Reshaping a minibinder against a DUF4365 protein

A tryptophan in a loop near the N terminus marks one edge of the binding site on the target, a DUF4365 domain-containing protein from Sphingomonadaceae. From there the site runs across a helix and several strands to a surface rich in arginine. All structures and outcomes described here are computational predictions, and none has been checked by experiment.

Target sequence: MFDVWAPEHSVLREKVIEHIFLAELSRHLLLDVGQPFEVLRPEYDAFGYDIVVQVGDAMRHIQLKATTAGGSRAHVDVQLALAQKPGGCVVWMFVDPATLNLGPFLWFGGSVGQPLPPLGDRSVRHSRGDADGIKKVRSGLRRLPRGEFTRFDNIRDLAMAMFSGTAAP

Starting binder, 65 residues: MKILIESYKKEFEEFEEYVKENYGIDPNGEYDKEELEDIFFEYFGDSMFTEDLFEAFLEWLEERR

The predicted pose of the binder on its target:
């Protein structure tokens, strides 16, 4: 029996969920908004985002996070490099484990054309050594509390937040 | 959370042994949550669900009390 949630399928599962997100967003942009759009995918998974979507002049570098729980997780760790990307944002989405249906969506991002809002100073802590004296340094991540996110119940409202804002001249 | 616990039970047991052997930390005893979380993220890798997975691990530990 195929177990979608087995550890050995984690990469496949995450790619499928990413495709579902992109498909739902794309369908909304095409049919409801009625605008052409571009999708770009990074060659390497090292730059703090998972996908890039551009609608007209509005570009978003999107990092995707997900939860299967009832939404009790207090924070996620966000790649600091995302702050350097045009229209960087984080989408933290709820995933139904039985159907892979998406929503609601938690969103953290600035207006179109603006950088990410400040990520704060909460870095992922450097572990201190125990009796073995070896600790790994965890840099490049910032811990972002759930309270910093705005909740949207559907892809339409999320897309409006991502692409309909205006930047100050 | 329950589906992650059921699917990852073996990996959670392996991580429990790993962290005890390599860091001297017993997750069933007294530990620093942030330190354990950092080790957990290194062990399982940073991904879309890693934070959710850590909460599942903590819930799994609590259910065994």
């Amino acid at each position: 029996m195929f177990d979608v949630w087995a550890p050995e399928h984690s990469v496949l599962r995450e790619k499928v969920i990413e495709h579902i997100f992109l498909a739902e967003l794309s369908r909304h942009l095409l049919l409801d908004v009625g605008q052409p759009f571009e999708v770009l995918r990074p060659e390497y998974d090292a730059f703090g985002y998972d996908i890039v979507v551009q609608v007209g002049d509005a570009m978003r570098h999107i990092q995707l996070k997900a939860t299967t729980a009832g939404g009790s997780r207090a924070h996620v760790d966000v790649q600091l490099a995302l702050a350097q990307k045009p229209g960087g944002c984080v989408v933290w989405m709820f995933v139904d484990p039985a159907t892979l249906n998406l929503g609601p969506f938690l969103w953290f991002g600035g207006s179109v054309g603006q950088p990410l809002p400040p990520l704060g100073d909460r870095s992922v802590r450097h572990s201190r050594g125990d009796a073995d004296g070896i600790k790994k340094v965890r840099s490049g991540l910032r811990r972002l509390p759930r309270g910093e996110f705005t909740r949207f119940d559907n892809i339409r409202d999320l897309a409006m937040a991502m692409f309909s804002g205006t930047a100050a001249p | 959370m329950k589906i992650l616990i059921e699917s990852y039970k073996k990996e959670f047991e392996e991580f429990e042994e790993y962290v005890k052997e390599n860091y001297g930390i017993d997750p069933n005893g007294e530990y620093d949550k942030e330190e354990l979380e950092d080790i957990f993220f290194e062990y399982f890798g940073d991904s879309m669900f890693t934070e959710d997975l850590f909460e599942a691990f903590l819930e799994w530990l609590e259910e065994r009390r």

The binder's first helix lay against target W5 and P7, and its second faced the arginines. The following loop set binder M48 and F49 among target E14, I17 and A66, while the third helix offered acidic side chains to target K65, T68 and R73. Each round applied a pair of binder mutations to the current lead, so every outcome belonged to the pair.

Round 1 introduced F49R and E55Y, and the variant ranked worse than the start. In the loop, F49 had rested against target W5, I17, V95 and nearby residues, while E55 in the third helix had formed a salt bridge with target R73. The variant could not be placed reliably, leaving its contacts unknown. Putting a charge into partly nonpolar surroundings was a plausible cost.

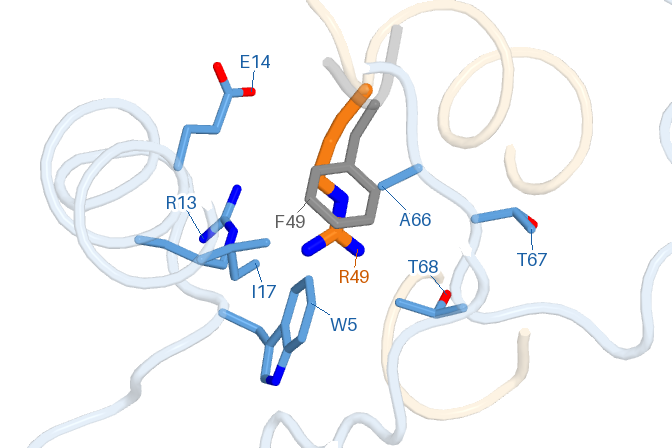
F49R, with the variant laid onto the earlier design's pose, showing the old side chain in gray, the new one in orange and target residues including W5, E14 and I17 in blue. Here and below, any dashes link polar atoms that lie close in one sampled model; the text goes by what most predictions agree on, which may be fewer bonds.

With Y8L and E35H in round 2, predicted affinity was lower. Y8, in the first helix, had leaned on target P7 and hydrogen-bonded to target R13, whereas E35, in the second, had only grazed target S127 and K135. No dependable binding geometry emerged, but the earlier contacts made loss of the tyrosine the likelier cause.

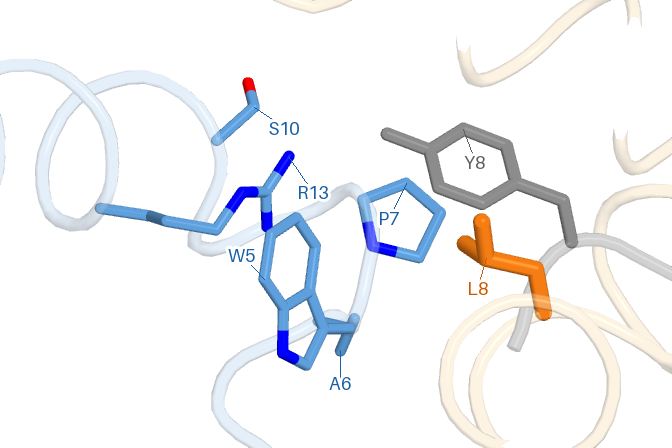
Y8L beside target W5, P7 and R13.

Round 3 paired Y23D in the first helix with E34I in the second, and the ranking was essentially unchanged. Y23 had lacked a steady partner, and D23 merely brushed target R128. I34 replaced a salt bridge to target R125 with a marginal contact at target R143, suggesting that the bridge contributed little. The starting design remained the current lead.

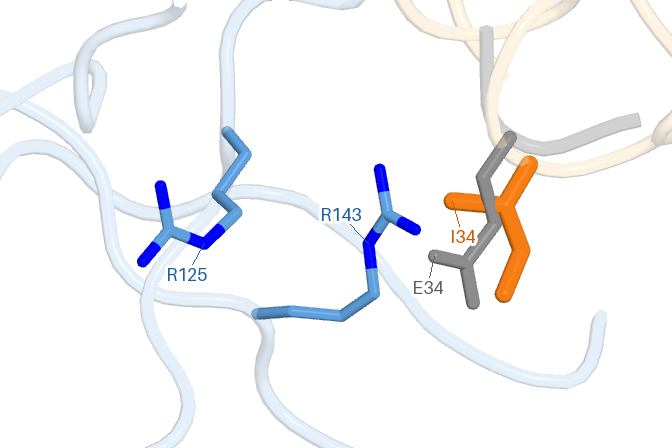
E34I near target R125 and R143.

In round 4, I3H and D46N made the modelled interaction stronger. In the first helix, H3 kept the isoleucine's contacts with target W5 and P97 and also reached target T68, forming a hydrogen bond. A histidine ring can pack and hydrogen-bond at once, which may suit this mixed surface. In the loop, D46 had made a salt bridge to target K65 and a hydrogen bond to target Q79; neutral N46 instead hydrogen-bonded to that lysine and lay against target L141. Both mutations were carried forward.

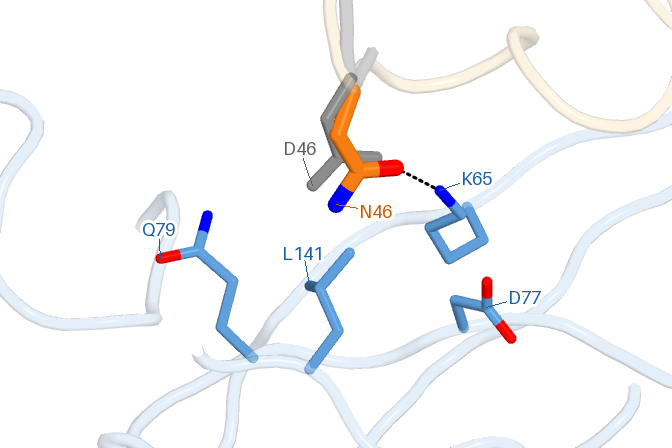
D46N among target K65, D77, Q79 and L141.

Round 5 tried H3L and Y8L, which ranked far worse than the current lead. The variant's position on the target was uncertain, but leucine side chains could supply neither the hydrogen bond from H3 to target T68 nor that from Y8 to target R13. Removing both rings may have loosened the first helix's hold around target W5 and P7.

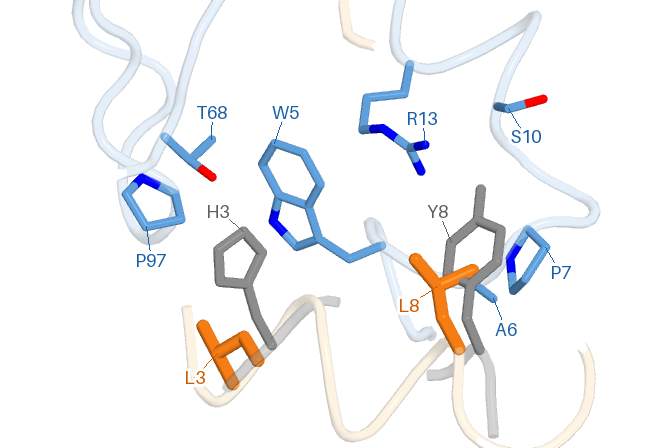
Y8L and H3L with target W5, P7, R13, T68 and P97.

M48F and E55D followed in round 6, and the modelled interface deteriorated. F48 kept the backbone hydrogen bond with target A66 and reached target E18 and D50, but no longer packed against target A66 or M93. Binder N46 also lost contact with target L141. D55 preserved the salt bridge to target R73, though not a hydrogen bond to target S72. A rigid ring may have fitted this part of the site less well than flexible methionine.

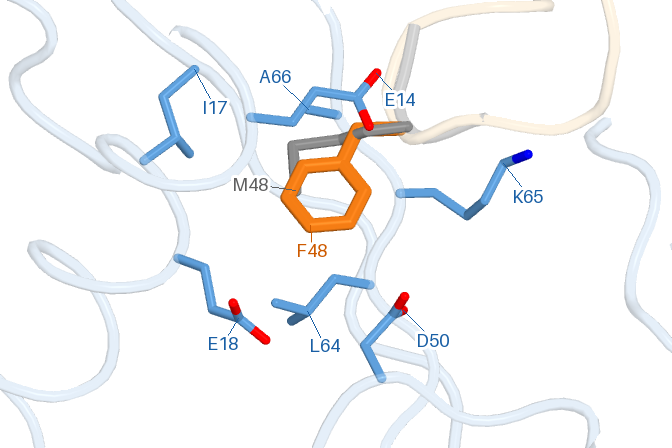
M48F among target E14, I17, E18, L64 and A66.

Round 7 placed E35K and F41T in the second helix, and predicted affinity was higher. K35 settled against target S127, where E35 had lacked a stable contact. Position 41 only skimmed the target before and after, near target D77. Elsewhere, binder N46 gained a hydrogen bond to the backbone of target D77, while binder F49 lost target V95 and binder E51 lost target R73. These mixed changes did not clearly explain the gain. Both mutations entered the current lead.

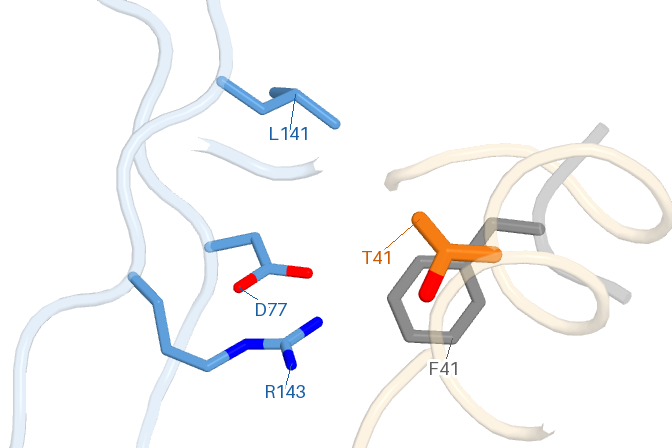
F41T near target D77, L141 and R143.

The mutations of round 8, E37T and D52Y, were predicted to be damaging. In the second helix, E37 had hydrogen-bonded to target H75 and lain against target R143, which the shorter threonine scarcely reached. In the third helix, Y52 touched target T67, T68 and G71 and kept a hydrogen bond to target T68, but lost the aspartate's bonds to that residue's backbone and to target T67. Binder H3 also lost its hydrogen bond. The added packing apparently did not repay these polar losses.

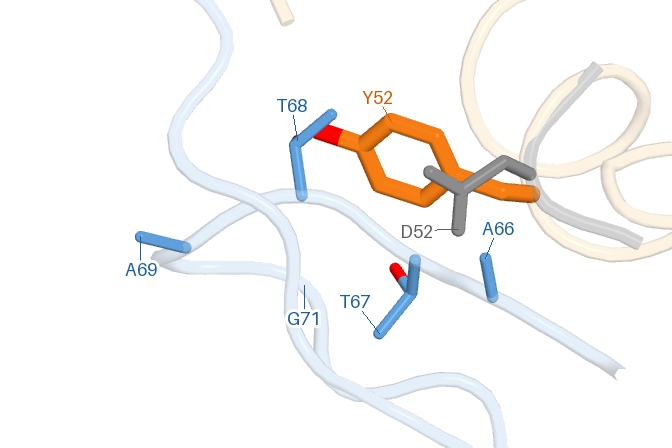
D52Y beside target T67, T68 and G71.

Round 9 combined Y23T with E51K, and the modelled interaction got weaker. Y23 had by then come to rest on target S127 and R128, contacts that threonine did not maintain. E51, in the third helix, had formed a salt bridge with target K65 and a hydrogen bond to the backbone of target D77. K51 lost both and lay against target A74 and H75. Charge reversal removed an acid from beside target D77, but the lost interactions probably mattered more.

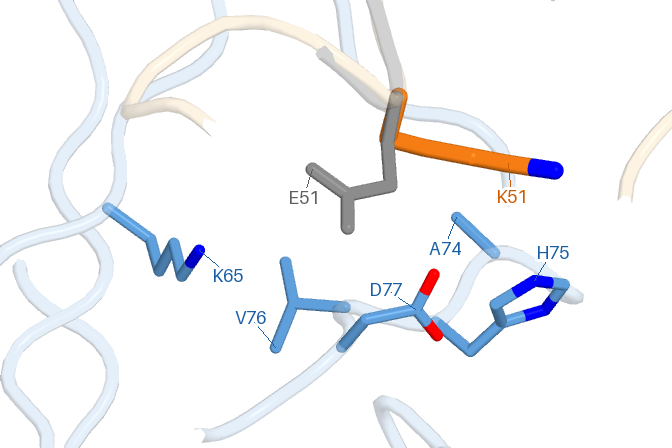
E51K with target K65, A74, H75 and D77.

K35Q and E42Q, both in the second helix, were predicted to be tolerated in round 10. Q35 made only glancing contact with target S127, and Q42 gave up the hydrogen bond from E42 to target H126. Binder E34 formed a salt bridge with target R125, while binder N46 lost its bond to the target D77 backbone. The changes may have been minor or may have cancelled, and the current lead was retained.

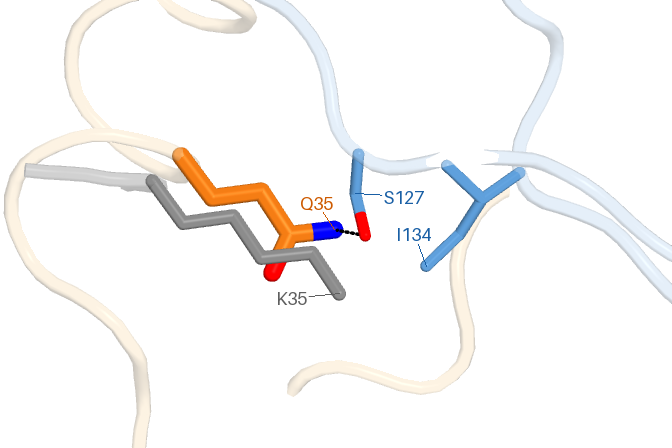
K35Q near target S127 and I134.

Round 11 brought E37L and E42D, and the design ranked worse. L37 still lay against target R143 but could not hydrogen-bond to target H75. D42 exchanged the bond to target H126 for a salt bridge with target R138. Since position 42 had just tolerated a change, the likelier cost was replacing the acid at position 37 on a basic surface.

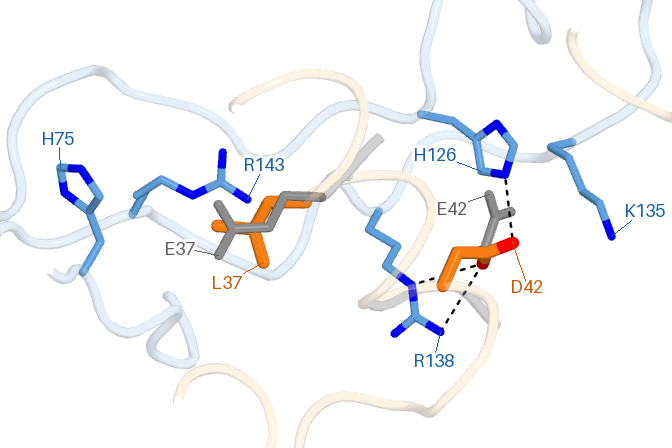
E37L and E42D with target H75, H126, R138 and R143.

In round 12, Y8F and E42M left predicted affinity about the same. F8 kept the contact with target P7 without the hydrogen bond to target R13, and M42 traded its hydrogen bond for packing against target H126 and S139. Set beside the Y8L variants, this suggested that the aromatic ring at position 8 mattered more than its hydroxyl. Neither mutation was kept.

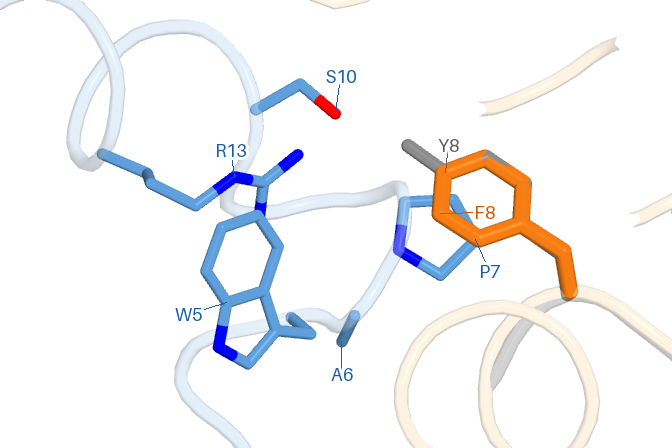
Y8F beside target W5, P7 and R13.

Round 13 tested F49M with E55D, and the modelled interface improved. M49 retained contact with target W5, E14, A66 and T67, gave up target I17, and hydrogen-bonded through its backbone to target E14. The backbone of binder M48 now bonded to the same glutamate, so the more flexible side chain may have let the loop settle around it. D55 formed a salt bridge with target R73, whereas E55 had by then lost steady contact. Some interactions disappeared, including that of binder E37 with target H75. Because E55D had also appeared in an unfavorable pair, its own contribution was unclear. This variant became the current lead.

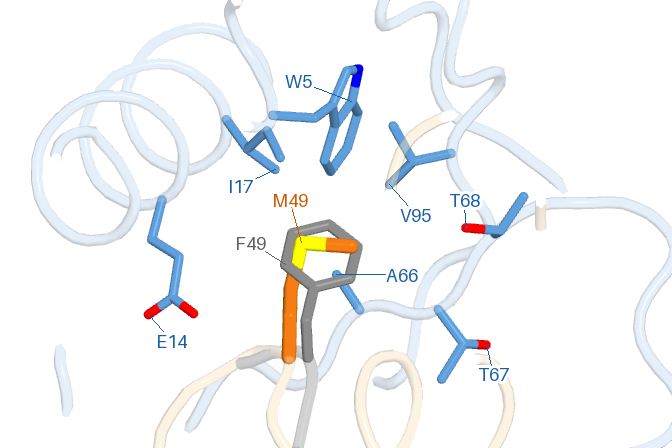
F49M among target W5, E14, I17, A66 and T67.

After H3F and M48F in round 14, predicted affinity was much lower. F3 covered the same target residues as histidine but could not hydrogen-bond to target T68. F48 lost packing against target E18 and A66. The backbones of binder residues 48 and 49 both released target E14, and that of binder S47 released target K65. Together with round 6, this suggested that phenylalanine at position 48 disturbed the seating of the loop.

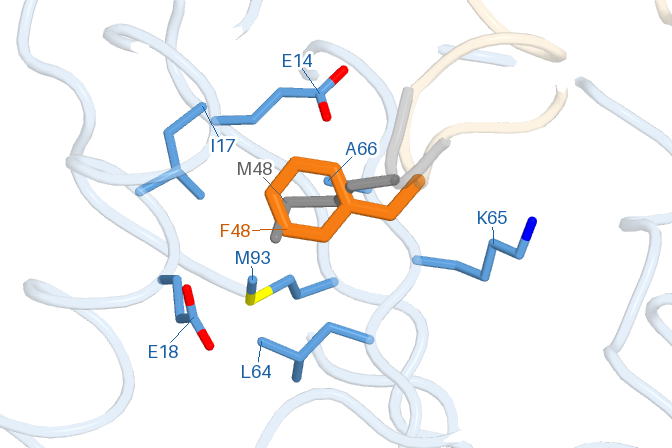
M48F with target E14, I17, E18, K65 and A66.

Round 15 introduced E37S and S47V, a pair predicted to be damaging. In the current lead, E37 formed a salt bridge with target R73 and lay against target R143; serine lost the former and hardly reached the latter. In the loop, V47 kept the backbone bond to target K65 but offered target E14 a nonpolar surface in place of a hydrogen-bonding hydroxyl. Either loss could have accounted for the result.

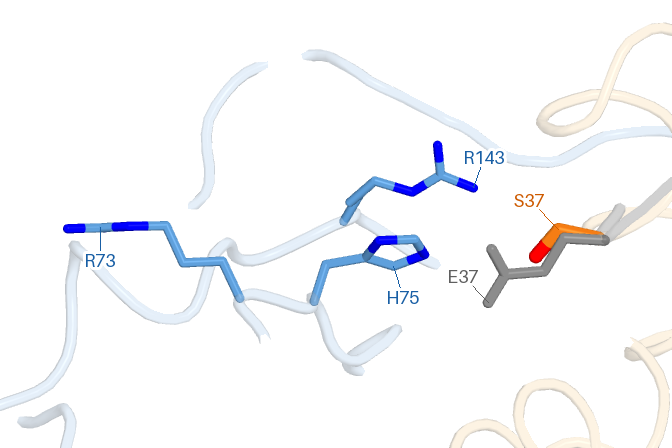
E37S near target R73, H75 and R143.

With E37H and N46K in round 16, the modelled interaction got far weaker. H37 hydrogen-bonded to target R143 but lost the salt bridge to target R73. K46 stayed against target L141 but lost the hydrogen bond to target K65, a like charge that may have repelled it. Binder S47 also lost its bond to that lysine, and binder H3 parted from target T68, suggesting a disturbance well beyond the mutated positions.

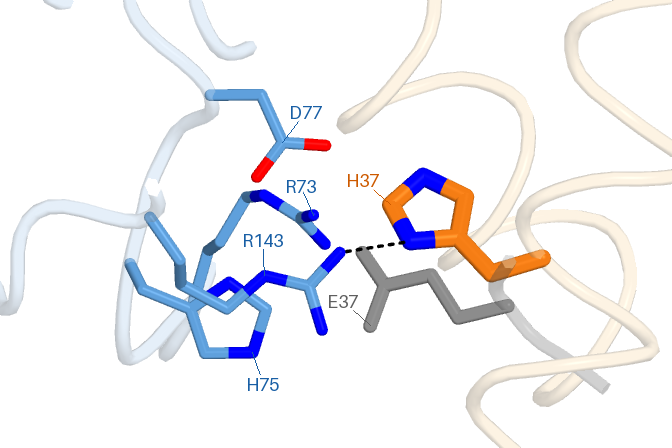
E37H among target R73, H75, D77 and R143.

The best design overall came from round 13 and carried I3H, E35K, F41T, D46N, F49M and E55D. It ranked far better than the start, and its interface was predicted with confidence.

Final binder: MKHLIESYKKEFEEFEEYVKENYGIDPNGEYDKEKLEDIFTEYFGNSMMTEDLFDAFLEWLEERR

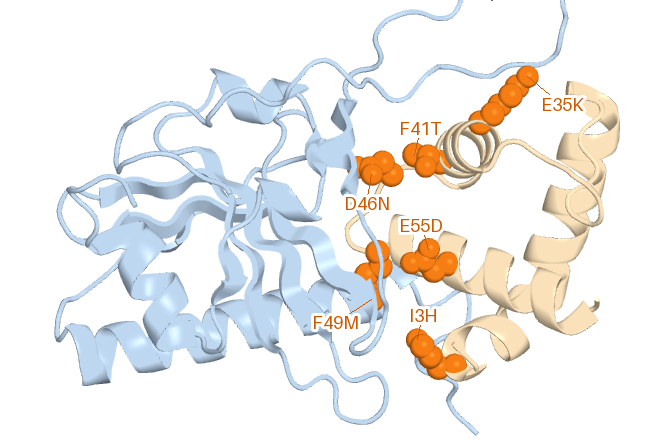
The whole final complex, with the target in pale blue, the binder in pale orange and the side chains that differ from the start as orange spheres.

The predictions favored an interface centered on the binder's loop: a neutral amide at position 46 for target K65, a small hydroxyl at 47 for target E14, and flexible methionines at 48 and 49, with the loop backbone bonding to target E14 and A66. In the first helix, they favored histidine at position 3 against target W5 and T68, and an aromatic ring at 8 against target P7. Acids were preferred at binder positions 37, 51 and 52, facing target R73 and R143, target K65, and target T67 and T68, respectively, with aspartate at 55 also meeting target R73. Binder positions 34, 35 and 42 appeared more permissive. Although every mutation was judged as part of a pair, the predictions argued against leucine at 8, leucine or phenylalanine at 3, phenylalanine at 48, positive charge at 46, 49 or 51, and loss of the acid at 37.